# Nanobody design against 6-carboxy-5,6,7,8-tetrahydropterin synthase

Target, bacterial 6-carboxy-5,6,7,8-tetrahydropterin synthase: MFQAKVVDSFSAAHRLRGYQGDCERLHGHNYRVEVTVKSHTLDGTGIVMDFRDLKTLLKKTLDELDHRYLNDLPWFQEQNPSAEHIARAIFEHLSPSIPSPVTLKEVVVWENEACCVSYSHQEETA

Starting nanobody, numbered sequentially like the target: QVQLVESGGGSVQAGGSLRLSCAASGRTDGIFLMAWFRQAPGKERENVAVIMVERGDTYYAESVKGRFTISRDNAKNTVYLQMNSLKPEDTAVYYCAANVDVRHSHHFGDFEEYWGQGTQVTVSS

This is the structural model for those sequences.
């Protein structure tokens, strides 16, 4: 099993209520996004897929979120734009664009240098 | 860093209009968005409107859609809230807020949050 990873980022904001519900707050992040794809086989040039192609697909996906107020996007109409929901939404939007026989393994979303969330559709362990 | 100063608050009868202004000064080149919040007596502070600086997109609380308009003077880092068809329920302290991106894209993390001191809006019936 071969795996390839690329990294990109986007900036976005959302509203949050305080812990006790006293005040809404304005919350924004520069997010770091890590995407891992996998394949049992290599292509004719001996690679999983071109990193430039994977970065282009990821950037196209992240452009839907970048410089947006996430709460009002169609992606988050029914769910709060938590890091967990962001990771899953990126995975689900990116996965159909990954060319066979390559598959999307994992999306990791970092809110800051200390905290991240990962989503994987096909494996319970990374 | 960033200072936000609101103006334009006051008293008005129901059905009237007011225009709030918020001038940003200091290190304003990283302002990601500007927003208006309000807090009525005995209630939680709530978001009223947001404007995204780069994209120009705007967002409104349901309670003010069609009556309030947020706008920005691109040259002056000043945001406005035009409030029309005012109701007594709009009585609150209105706060200007900004999220500021002080980090480069490869230095991911939280934006800084800045608030003004607030301006009182009173709508009498």
């Amino acid at each position: 099993m071969f795996q390839a990873k690329v990294v990109d980022s986007f900036s976005a904001a959302h509203r949050l209520r305080g812990y006790q519900g006293d005040c809404e707050r304005l919350h924004g992040h520069n997010y770091r996004v890590e995407v891992t794809v996998k394949s049992h086989t290599l292509d004719g040039t001996g690679i999983v897929m071109d990193f430039r192609d994977l970065k282009t697909l990821l950037k196209k996906t992240l452009d839907e979120l970048d410089h947006r107020y996430l709460n009002d996007l169609p992606w988050f109409q029914e769910q709060n734009p938590s890091a967990e929901h962001i990771a899953r939404a990126i995975f689900e939007h990116l996965s159909p664009s990954i060319p066979s026989p390559v598959t999307l393994k994992e999306v990791v979303v970092w809110e800051n240098e200390a905290c991240c969330v990962s989503y994987s559709h096909q494996e319970e362990t990374a | 860093q960033v200072q936000l100063v609101e103006s334009g608050g006051g008293s008005v009868q129901a059905g009237g209009s007011l225009r709030l202004s918020c001038a940003a000064s200091g290190r304003t080149d990283g302002i990601f968005l500007m927003a208006w919040f309000r807090q009525a007596p005995g209630k939680e502070r709530e978001n009223v409107a947001v404007i995204m600086v780069e994209r120009g997109d705007t967002y409104y609380a349901e309670s003010v859609k069609g009556r309030f308009t947020i706008s920005r003077d691109n040259a002056k880092n000043t945001v406005y809230l035009q409030m029309n068809s005012l109701k007594p329920e709009d009585t609150a302290v209105y706060y200007c807020a900004a999220n500021v991106d002080v980090r480069h894209s490869h230095h991911f993390g939280d934006f800084e949050e800045y608030w003004g001191q607030g301006t009182q809006v009173t709508v009498s019936s």

All structures and binding effects here are model predictions, and experiments might show something different.

## Step 1: E54P/Y59F/D101T

In the binder's CDR2, E54 hydrogen-bonded to target H67, and Y59 lay against target Y69 and D72. In CDR3, D101 hydrogen-bonded to target N30.

The mutations were predicted to diminish binding, so the starting sequence remained the working design. F59 kept the tyrosine's contacts, but neither P54 nor T101 engaged the target consistently. The lost hydrogen bonds were a plausible cost.

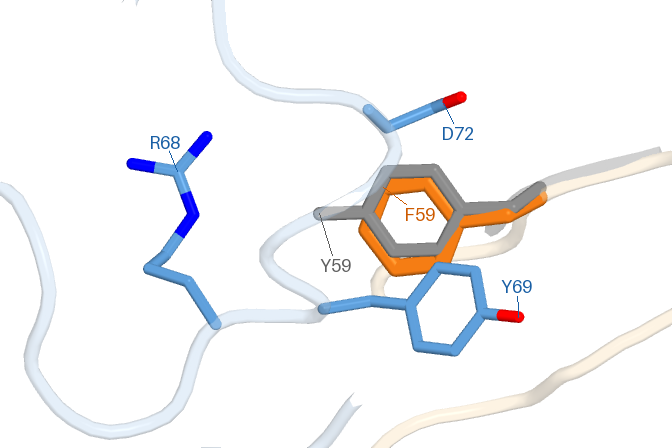
Y59F beside target R68, Y69 and D72, with the old side chain gray, the new one orange and target residues blue. Throughout, dashed lines are the polar contacts of just the one model drawn; the text counts only contacts that most of the models share.

## Step 2: A98P/G109S

Both positions lay in CDR3. A98 grazed target L26, while G109 paired backbone to backbone with target N30.

The predicted effect was strongly negative, and the pair was dropped. The variant could not be placed on the target with confidence. Proline restricts the backbone and serine lacks glycine's freedom, so either may have disturbed the loop's shape.

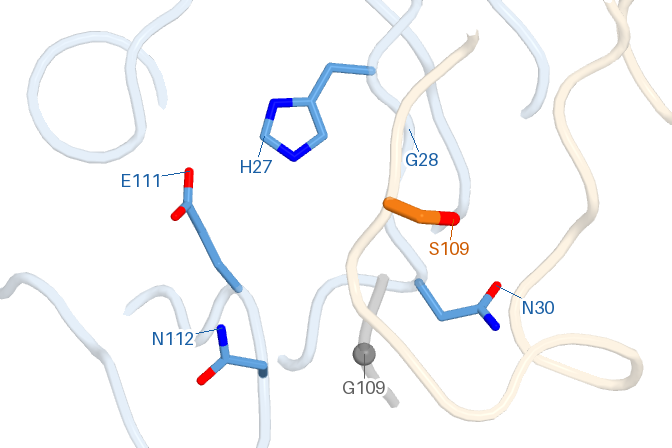
G109S, overlaid on the working design's pose, near target H27, G28 and N30.

## Step 3: F32L/L33I/F108W

In CDR1, F32 rested on target S11, A12, A13 and H67, and L33 touched target L26. F108 in CDR3 covered target N30, R32, W110, N112 and E113.

This set was predicted to diminish binding and was not kept. I33 additionally reached target A13 and Y69, but L32 lost target S11 and W108 lost target E113. Binder H107 gained a backbone hydrogen bond to target N30 as D101 lost its own bond there. The larger indole may have shifted CDR3 unfavorably.

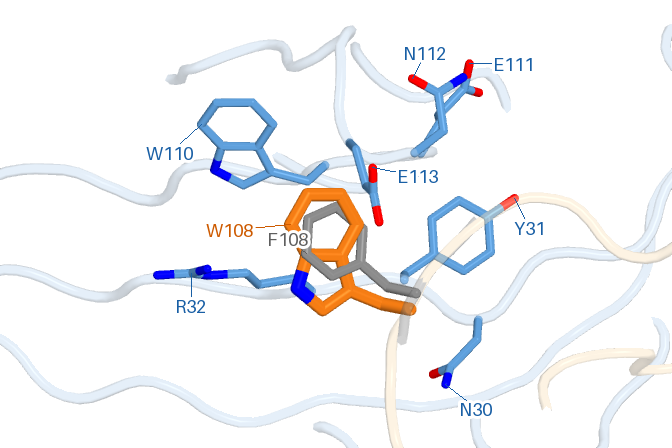
F108W among target N30, R32, W110, N112 and E113.

## Step 4: F32Y/M52N/S105V

Binder F32 occupied the target patch around A12 and H67, and M52 in CDR2 leaned on target R68 and Y69. S105 in CDR3 had no lasting contact.

The model predicted sharply diminished binding, and the working design stood. No reliable complex emerged. An added hydroxyl at 32 and a shorter, polar side chain at 52 could each have spoiled nonpolar packing.

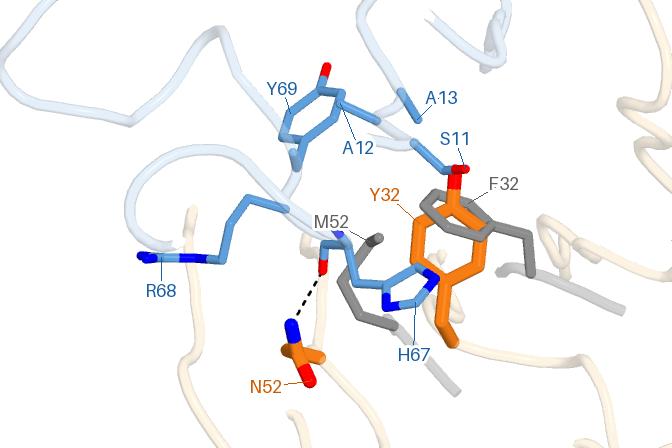
F32Y and M52N with target S11, A12, A13, H67, R68 and Y69.

## Step 5: F32Y/V50I/Y59L

Alongside the same CDR1 mutation came changes to binder V50 and Y59. Both packed against target Y69, and Y59 also met target D72.

The predicted effect was strongly negative, so these were discarded. Again the binding mode was uncertain. F32Y was common to this step and the previous one, suggesting that its hydroxyl fitted poorly, although it was never tested alone.

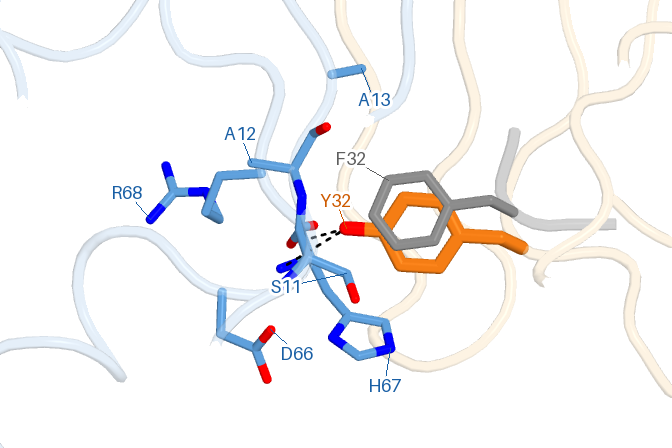
F32Y near target S11, A12, A13 and H67.

## Step 6: F32L/F111Y/E113L

Binder F32 sat on the target's S11–A13 strand and H67. In CDR3, F111 lay along target G28, H29 and N30, pairing with the G28 backbone, and binder E113 formed a salt bridge with target R25.

Predicted binding was essentially unchanged, and the variant was not adopted. L32 preserved the phenylalanine's contacts, and Y111 added a hydrogen bond to target S11. L113 gave up the salt bridge, and framework F37 left target E24 and L26. Gains and losses may have cancelled.

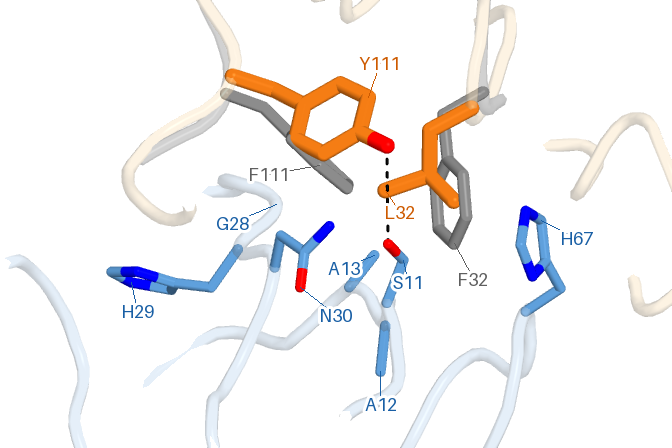
F111Y and F32L with target S11, A12, A13, G28, H29, N30 and H67.

## Step 7: F32G/A98Y/E113W

Binder F32 packed around target A12 and H67, A98 only brushed target L26, and binder E113 paired with target R25.

Together these were predicted to diminish binding severely, and none was retained. The model found no dependable placement. Glycine probably left a gap at 32, while the new aromatic side chains may have crowded the base of CDR3.

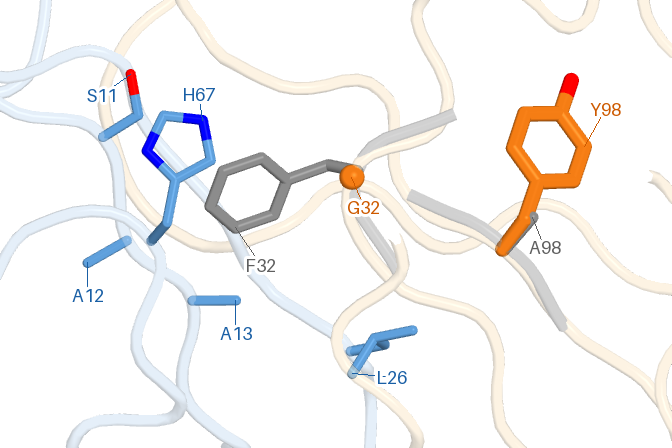
F32G and A98Y, overlaid on the working design's pose, near target S11, A12, A13, L26 and H67.

## Step 8: D57E/N99F/G109M

D57 in CDR2 made a salt bridge to target R68. In CDR3, N99 hydrogen-bonded to the backbone of target L26 and G28, and G109 paired with the target N30 backbone.

The predicted effect was negative, leaving the working design as it was. E57 kept the salt bridge, F99 traded hydrogen bonds for packing on target L26 and H27, and M109 still bonded to N30 through its backbone. Binder F32 lost target A13. The contacts did not single out a cause, though the bulk of F99 or M109 may have strained the fit.

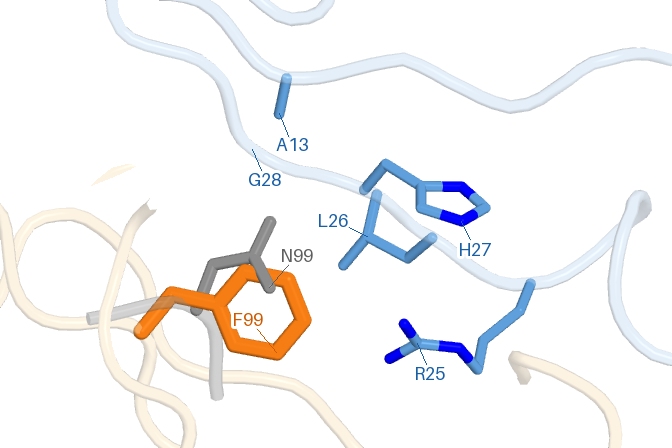
N99F beside target R25, L26, H27 and G28.

## Step 9: F32L/H107T/F108P

Binder F32 lay on target S11–A13 and H67. In CDR3, H107 scarcely reached target N30, while F108 spread over target N30, R32, W110, N112 and E113.

The combination was predicted to boost binding and became the working design. T107 made a backbone hydrogen bond to target N30 and touched target E113. P108 packed on target Y31, R32, W110, N112 and E113, and L32 retained target A12, A13 and H67. Binder H106 also gained a hydrogen bond to target S9. Proline may have stiffened the loop in a shape suited to these strands, though no mutation's share was isolated.

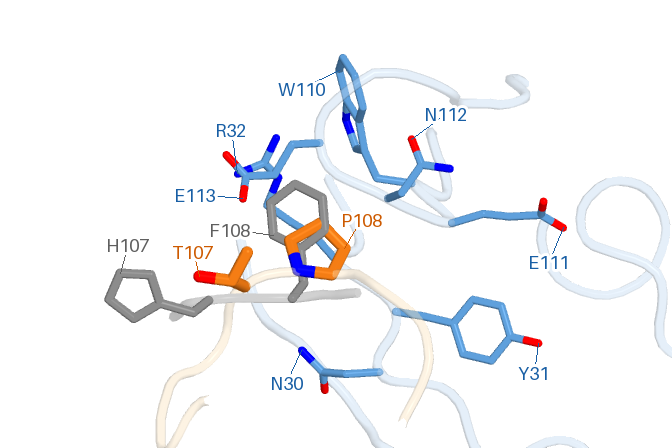
F108P and H107T against target N30, Y31, R32, W110, N112 and E113.

## Step 10: E54K/Y59V/D110E

Binder E54 hydrogen-bonded to target H67, Y59 touched target Y69, and D110 in CDR3 hydrogen-bonded to target H27 and H29.

The predicted effect was positive, and all three were carried forward. K54 and V59 still packed on target H67 and Y69 respectively, and E110 rested on target H29. Binder L32 gained target G28, and L33 regained target L26. With hydrogen bonds lost, the contacts explained the improvement poorly. Closer CDR1 packing, or lysine's charge near acidic target D66, may have helped.

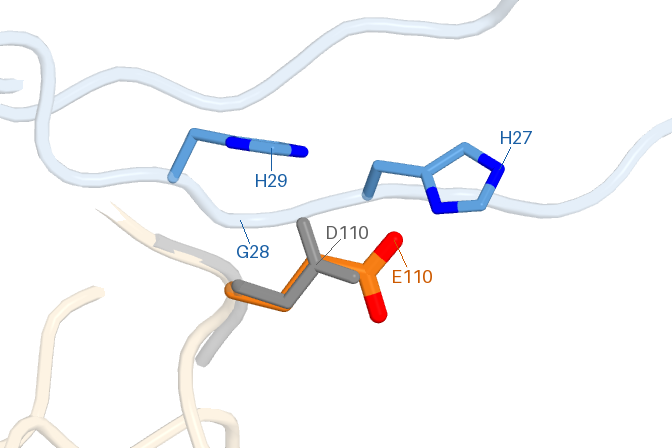
D110E next to target H27, G28 and H29.

## Step 11: T107Y/G109Y/E110N

Binder T107 bonded through its backbone to target N30, G109 paired with the backbones of target N30 and E111, and binder E110 touched target H29.

These mutations were predicted to diminish binding and were set aside. Y107 and Y109 merely packed on target E113 and N30 respectively, and N110 made no stable contact. The backbone bonds at 107 and 109 disappeared, probably because the bulky rings kept the loop from lying close to the strands.

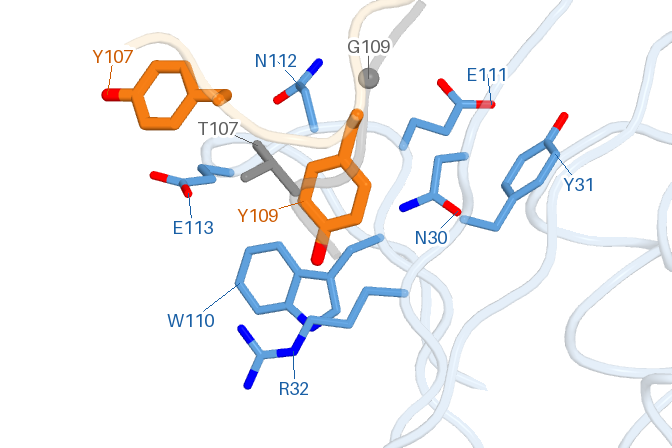
G109Y and T107Y near target N30, W110, E111, N112 and E113.

## Step 12: K54E/T107H/P108F

This step restored the starting residues at three binder positions. K54 touched target H67, T107 contacted target N30 and E113, and P108 sat on the target's Y31, R32 and W110 surface.

The predicted effect was negative, so the working design stayed. E54 recovered its hydrogen bond to target H67, and H107 kept the N30 bond but missed target E113. F108 packed broadly, yet binder G109 lost its pairing with target E111. Loop geometry seemed to matter more than side-chain size.

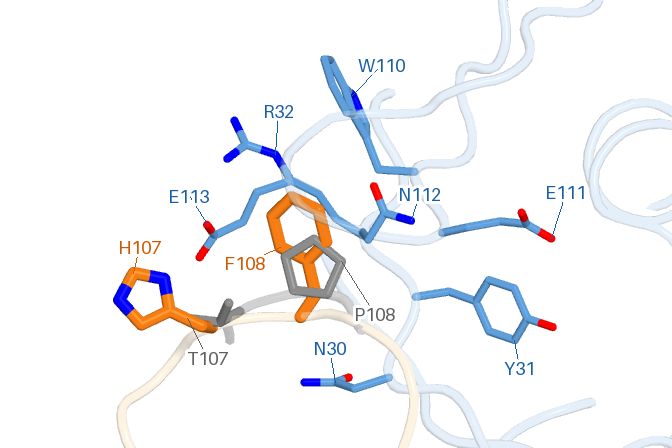
P108F and T107H with target N30, Y31, R32, W110, E111 and E113.

## Step 13: L32A/P108F

Binder L32 contacted target S11, A12, G28 and H67, while P108 met target Y31, R32, W110, N112 and E113.

The pair was predicted to diminish binding greatly and was rejected. A32 no longer held onto the target. F108 covered the proline's partners, but the backbone bonds from binder T107 to target N30 and from G109 to target E111 vanished. Since P108F accompanied a milder decline in step 12, emptying the site at 32 likely added to the damage.

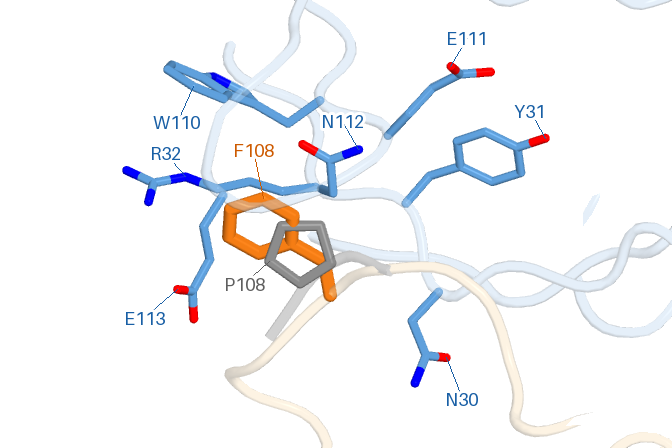
P108F facing target N30, Y31, R32, W110, N112 and E113.

## Step 14: P108G/E110D

Binder P108 packed on the target surface around R32 and W110, and binder E110 lay against target H29.

The predicted effect was negative, and neither was kept. G108 only skimmed target N30 and R32, D110 lacked a persistent partner, and binder T107 lost its bond to target N30. Glycine presumably supplied neither the packing surface nor the rigidity of proline.

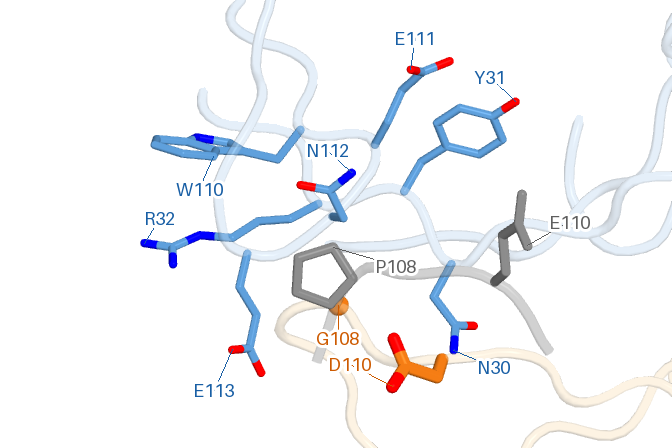
P108G and E110D near target N30, R32, W110 and N112.

## Step 15: N99L/H104D

In CDR3, N99 hydrogen-bonded to the backbone of target G28, while H104 had no regular contact.

The mutations were predicted to boost binding, giving a new working design. L99 packed on target L26 and H27, and D104 remained unengaged. Nonpolar contact with L26 was a likely benefit, although an indirect effect of D104 could not be excluded. F99 had reached the same residues in step 8 without an overall gain, perhaps because of its size or the accompanying mutations.

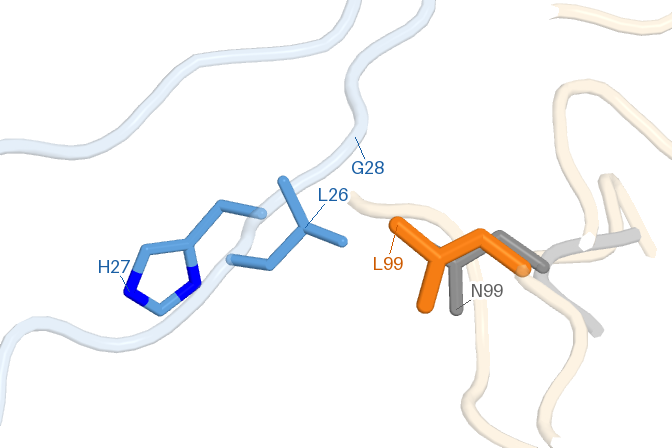
N99L beside target L26, H27 and G28.

## Step 16: V59M/L99M/F111Y

Binder V59 touched target Y69, L99 packed on target L26 and H27, and F111 lay over target S11 and G28–N30.

The predicted effect was neutral, and the working design was retained. Both methionines kept their predecessors' partners. Y111 again hydrogen-bonded to target S11, while binder L32 lost target A12 and M52 lost target H67. As in step 6, the extra bond came with no net advantage.

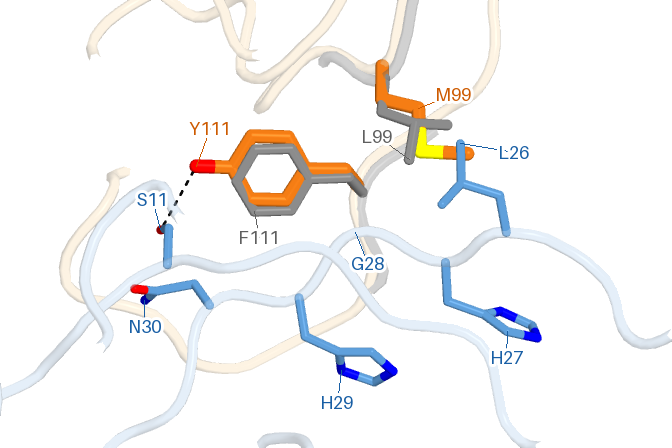
F111Y and L99M with target S11, L26, H27, G28, H29 and N30.

## The final design and what the target wants

The best design came from step 15 and carried F32L/E54K/Y59V/N99L/H104D/H107T/F108P/D110E. It was predicted to bind far better than the starting nanobody, with a confidently modelled interface.

Final sequence: QVQLVESGGGSVQAGGSLRLSCAASGRTDGILLMAWFRQAPGKERENVAVIMVKRGDTVYAESVKGRFTISRDNAKNTVYLQMNSLKPEDTAVYYCAALVDVRDSHTPGEFEEYWGQGTQVTVSS

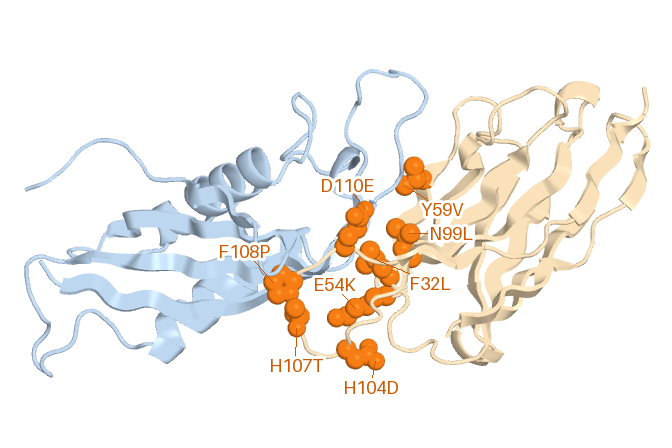
The whole final complex, with the target pale blue, the binder pale orange and side chains that differ from the start as orange spheres.

The predictions favored a CDR3 lying close along the target's strands. Binder T107, G109 and F111 made backbone bonds to target N30, E111 and G28, while compact, rigid P108 packed on target R32 and W110. Position 111 accepted phenylalanine or tyrosine.

They also favored medium-sized nonpolar side chains: leucine or phenylalanine at binder 32 against target A12, A13 and H67, and leucine or methionine at 99 against target L26 and H27. Binder M52 and V59 covered target Y69. In the final model, charges complemented this packing, with binder K54, D57 and E113 pairing with target D66, R68 and R25 respectively.

The predictions argued against glycine, alanine or tyrosine at binder 32, against replacing A98, P108 or G109, and against tyrosine at 107. Every variant changed several positions at once, so these preferences remain inferences.